Q: The target is protoporphyrinogen IX dehydrogenase [quinone] from Pseudomonadota.

Target sequence: MKTLILFSTRDGQTREIASYLASQLNELGVYADVVNLNRTGEIDWSAYNRVVIGASIRYGHFHPVLDRFVKKHLQELNARPGAFFSVNLVARKPEKRTPQTNSYTRKFLLNSPWQPDQCAVFAGALRYPRYGWLDRVMIRLIMKMTGGETDTSKEVVYTDWDNVAAFARDIAHLTHKSPLNQA

Starting minibinder: DEEEEEEFARFLEENGINEEDIYEAYEILKRQRKRYSKRRIRLYYAVLKAAALGADEDALLQLADRLQ

Here is the predicted structure of the unmutated complex.
Amino acid sequence: MKTLILFSTRDGQTREIASYLASQLNELGVYADVVNLNRTGEIDWSAYNRVVIGASIRYGHFHPVLDRFVKKHLQELNARPGAFFSVNLVARKPEKRTPQTNSYTRKFLLNSPWQPDQCAVFAGALRYPRYGWLDRVMIRLIMKMTGGETDTSKEVVYTDWDNVAAFARDIAHLTHKSPLNQA
Amino acid sequence: DEEEEEEFARFLEENGINEEDIYEAYEILKRQRKRYSKRRIRLYYAVLKAAALGADEDALLQLADRLQ
Repeated sequence: MKTLILFSTRDGQTREIASYLASQLNELGVYADVVNLNRTGEIDWSAYNRVVIGASIRYGHFHPVLDRFVKKHLQELNARPGAFFSVNLVARKPEKRTPQTNSYTRKFLLNSPWQPDQCAVFAGALRYPRYGWLDRVMIRLIMKMTGGETDTSKEVVYTDWDNVAAFARDIAHLTHKSPLNQA
Repeated sequence: DEEEEEEFARFLEENGINEEDIYEAYEILKRQRKRYSKRRIRLYYAVLKAAALGADEDALLQLADRLQ
């Protein structure tokens, strides 16, 4: 049986993280399908014994598809061990890389009827060349004040890939849904 | 619009961000309302204000997450 990895992305970073998770799981002997939350179609849930959902913050919130998917498939999600990860720029700060310290992630978990057994928080990326000029100016100003990259000709990845690999190991060890997370 | 963009970027780079510069920058941003929504202009102003007032890193990075 396989692991299902679902993602919602805006600038492609969450897709890259999901693909890397799948690669790391494969090295551990776990086959995973990677599927865009906006393009799931019909899901053969009988093929999957684990579920992973990853989502990025865009415009200050997760894409609405996340909540809609969770509500639509809640029984199937609650029937399996699961993991969640979030991607955001606040997580550039190491102390904001846990579900308890990252406000976006904490808010999602507090409000979600689905309670994943493992949760991670990753820093995202800057895609300066893709921004409109005002967005680029404003993001550069923020980066100047927070010690980030200010060369607006660059794309920069803040994701800690060792932490993503560690998360893959946590996922590979998920064999049973925790009784405390069976909402 | 390209010359105006360069002028605004240069203004921010040369003057830094203080209360007087925020007011002037906001007047420039208001001229962009035909291209950007009121909500988006208010977000840009919030960034300038946070920078001028020395908002903490968490608040600044939350604004970056709202921008992208």

A: Every structure and binding effect here is computed rather than measured.

Q: If the starting binder acquires E5K and R35K, which way does binding move?

A: Probably nowhere, so the template stays. In the first helix, K5 rests on the target's W133 as E5 does, suggesting that charge matters little there. K35 gives up only a glancing touch on W133.

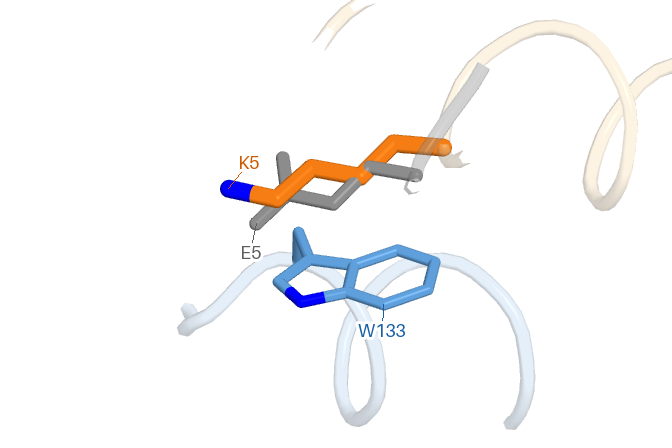
E5K beside target W133, with the old side chain gray, the new one orange and target residues blue. In every panel, a dashed line is a polar contact in that particular model; a bond that most other predictions lack is treated as absent in the text.

Q: Should I expect L61F with R66L to leave binding intact, or change it?

A: Change it for the worse, by prediction. In the fourth helix, F61 reaches the target's M143 but loses V90 and K93, while L66 only grazes target Y59 and G60. The binder's D58 also trades its salt bridge from K96 to K93. Either swap could be responsible, and neither is kept.

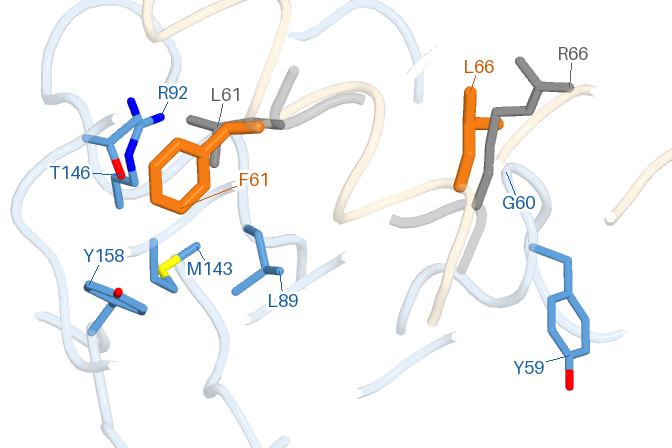
L61F and R66L with target Y59, G60, R92, M143 and T146.

Q: Suppose I introduce E13W and Y44E. What happens to binding?

A: Predicted binding falls sharply, and no reliable pose emerges. Binder E13 hardly meets the target, but Y44, in the third helix, lies against target L134 and M138 and hydrogen-bonds to D135. Glutamate would remove that ring and put like charges together, the likelier cause.

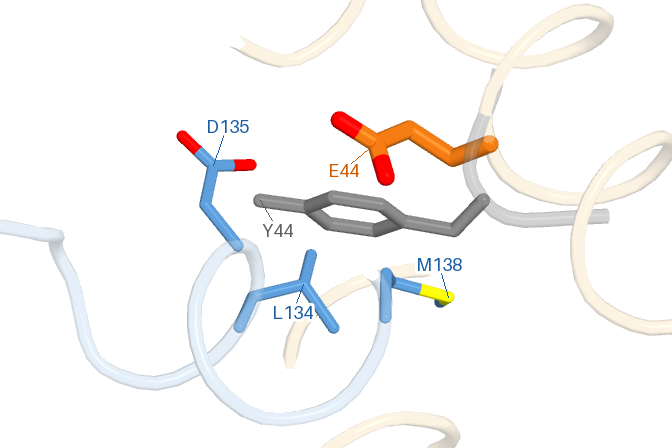
Y44E with target L134, D135 and M138.

Q: Where would E13D and D65R take binding?

A: Far downward, most likely, again without a dependable pose. Binder D65 nestles among the target's I57, N88, L89 and Y104, hydrogen-bonding to Y104 and the backbone of L89 and V90. A long, positive arginine probably cannot fit that network, though E13D is not tested alone.

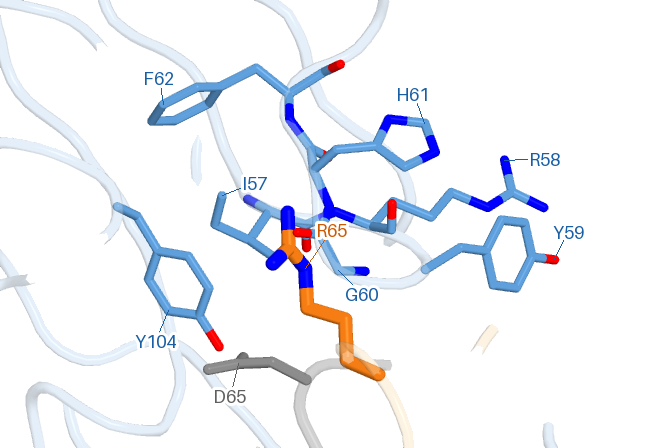
D65R, laid onto the earlier pose, with target I57, Y59, G60 and Y104.

Q: Do Y36W and L61Y leave binding intact?

A: No, it is predicted to weaken greatly. The loop residue W36 keeps the tyrosine's contact with target L134. Y61 gains L89, M143 and a hydrogen bond to R92, but loses K93, and binder F8, L29 and Y44 each shed a contact. Both variants with a ring at 61 fare worse, hinting that leucine fits better.

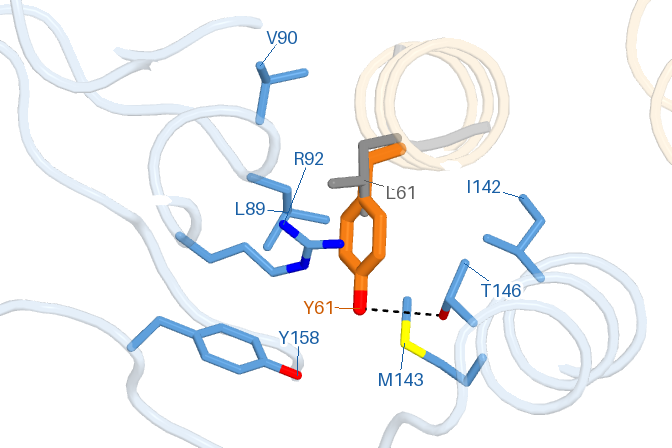
L61Y with target L89, V90, R92, M143 and T146.

Q: What happens if I introduce L29Q and L67H?

A: Modelled binding drops steeply, and the binder's placement becomes uncertain. L29, in the second helix, covers the target's L134 and M138, while L67, in the fourth, covers M138 and I139. More polar side chains probably suit this greasy surface poorly.

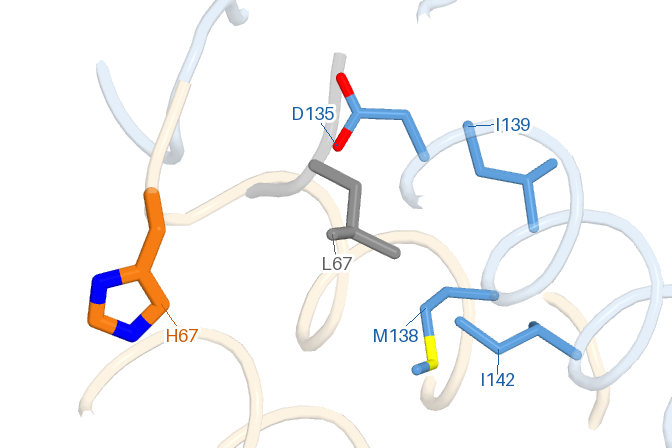
L67H, laid onto the earlier pose, with target M138 and I139.

Q: If the template acquires L29W and Y44I, which way does binding go?

A: Strongly downward, most likely. W29 makes no lasting target contact, and I44 keeps target L134 and M138 but cannot hydrogen-bond to D135. Being hydrophobic is apparently not enough in at least one of these positions.

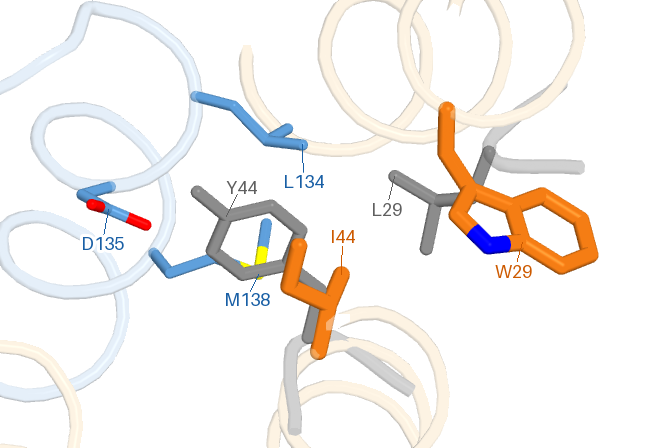
L29W and Y44I with target L134, D135 and M138.

Q: Should I expect D58E and R66F to change binding?

A: Expect it to stay about level, leaving the template unchanged. In the fourth helix, E58 preserves the salt bridge to target K96, and F66 lies on Y59 and G60 as arginine does.

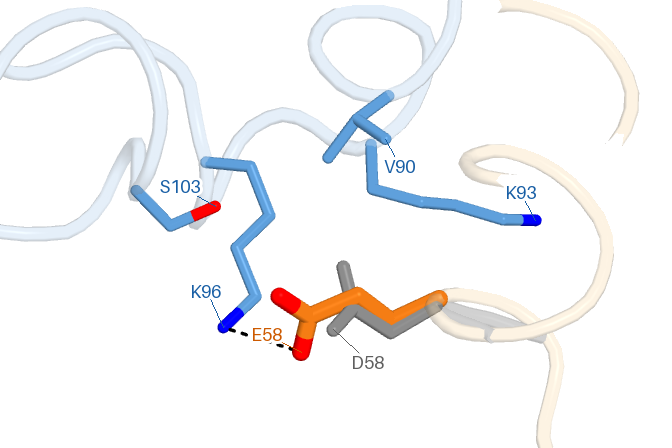
D58E with target V90, K93, K96 and S103.

Q: Suppose I introduce S37P and R40A. What happens?

A: Predicted binding increases, and this variant becomes the template. The contacts do not readily explain it: loop position 37 has no steady target contact either way, and A40 loses a salt bridge to target D135. Elsewhere, binder D21 pairs with K144 and I22 meets L141, while E5 and F8 leave W133. Proline may stiffen the loop before the third helix, but neither swap is isolated.

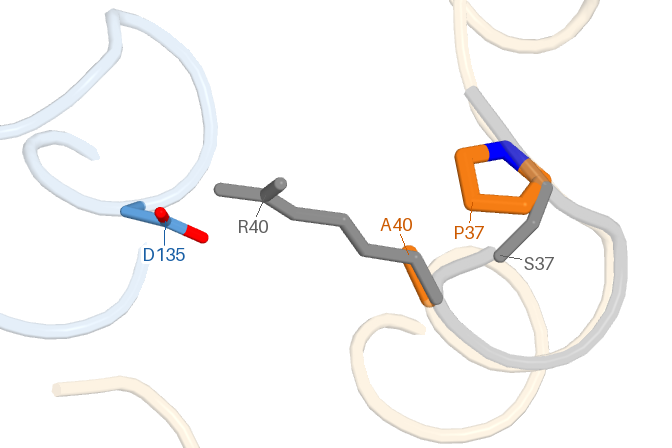
S37P and R40A with target D135.

Q: Which way would Y23R and A51V move binding from there?

A: Downward, most likely. Position 23 stays off the interface, and V51, in the third helix, meets target L141 and M145 as alanine does. However, the binder's new D21 and I22 contacts vanish. The branched valine may nudge the helices out of place.

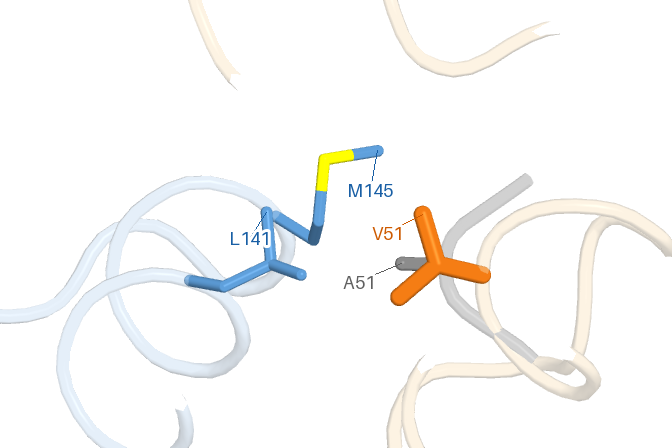
A51V with target L141 and M145.

Q: Would E57Y with R66Q leave binding intact?

A: It is predicted to get much worse, and the pose shifts. Binder E57, in the fourth helix, sits against target K93 and T146, and R66 against G60. Neither replacement holds a contact, and binder D21 loses K144. Removing an acid beside a lysine may contribute.

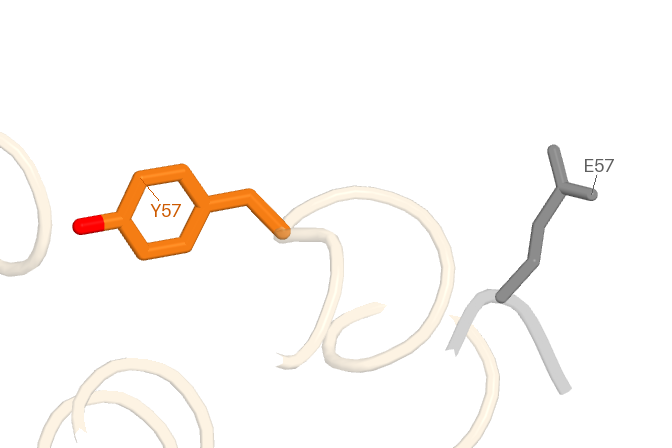
E57Y, with the old binder laid onto the new pose and no target residue close enough to draw.

Q: What happens to binding with E19N and E57D?

A: It increases in the model, and both swaps join the template. D57 keeps target K93 and T146 and adds a salt bridge to K93, so the shorter acid seems better placed. Binder Q68 gains R10 and I139, though L61 loses R92 and T146. N19 sits in a loop off the interface, but an indirect contribution remains possible.

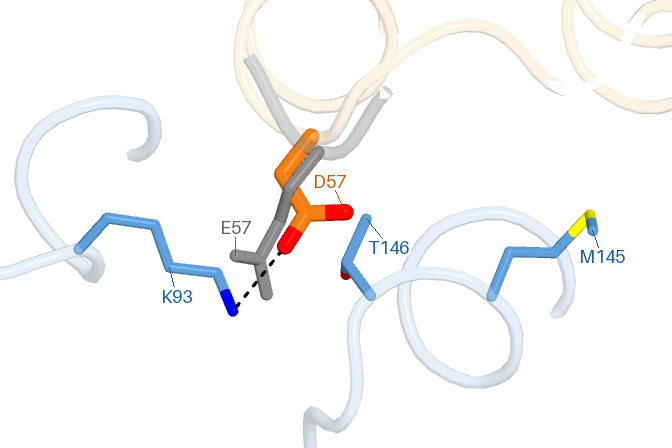
E57D with target K93, M145 and T146.

Q: If this template acquires A25W and R66F, where does binding go?

A: Downward, most likely. In the second helix, A25 skims the target's V137, M138 and L141. Tryptophan settles on V137 alone, and binder D21 loses K144. F66 adds target G60 to Y59 and appears earlier in a neutral variant, so suspicion leans toward the bulk at 25.

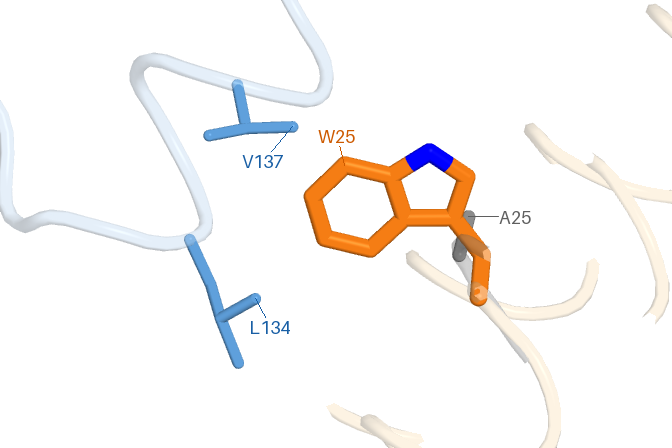
A25W, with the old binder laid onto the new pose, beside target L134 and V137.

Q: Should I expect D57T and R66Y to change binding?

A: Yes, for the worse, by prediction. T57 still touches target K93 and T146 but cannot form the salt bridge, and binder D58 swings from K96 to K93. Y66 covers target Y59 and G60 much as phenylalanine does, making the missing charge the likelier cause.

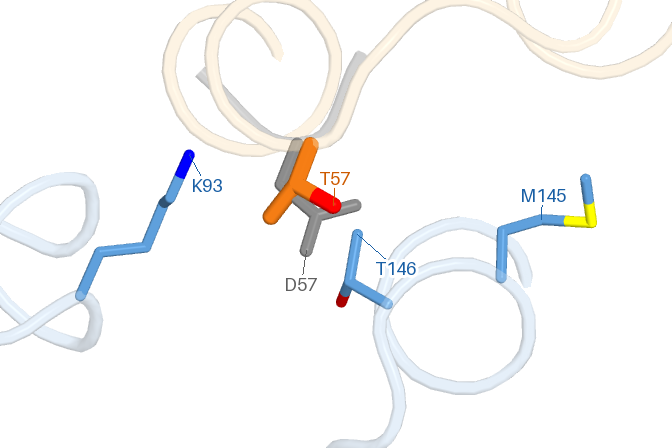
D57T with target K93, M145 and T146.

Q: Suppose I introduce A25M and V47W. What happens?

A: Predicted binding decreases greatly. M25 packs against target V137, M138 and L141, but W47, in the third helix, loses valine's hold on M138 and I142. Binder Q32 and A51 lose contacts too. Tryptophan is probably too large for that spot.

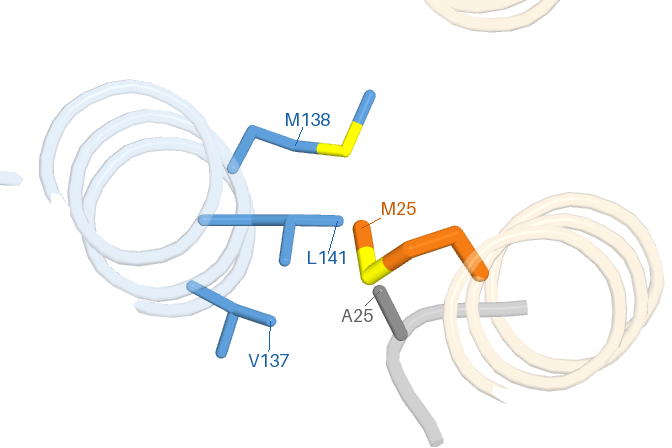
A25M with target V137, M138 and L141.

Q: Which design comes out best?

A: The one carrying E19N, S37P, R40A and E57D, predicted to bind far better than the start, with a confidently modelled interface.

Final sequence: DEEEEEEFARFLEENGINNEDIYEAYEILKRQRKRYPKRAIRLYYAVLKAAALGADDDALLQLADRLQ

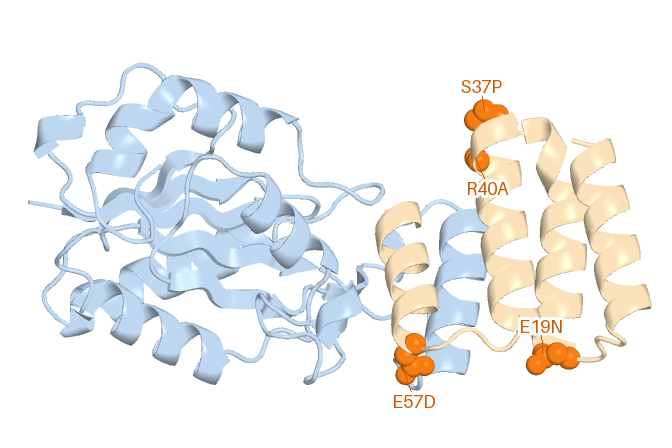
The final complex, with the target pale blue, the binder pale orange and side chains that differ from the start as orange spheres.

Q: What does this target want from a binder?

A: The predictions favor compact hydrophobic side chains along the target's L134 to M145 helix: the binder's L29, V47, L48, A51 and L67, with Y44 adding a hydrogen bond to D135. They favor leucine at binder position 61, against target V90 and K93, and aspartate at 65, bonding to Y104, R10 and nearby backbone. Binder acids at 21, 57 and 58 pair with target K144, K93 and K96, with aspartate preferred at 57 and either acid tolerated at 58.

Since the swaps come in pairs, the cautions are inferences. The predictions argue against extra bulk at binder positions 25, 47 and 51, rings at 61, polar residues at 29 and 67, replacing Y44, and giving up the acid at 57 or 65.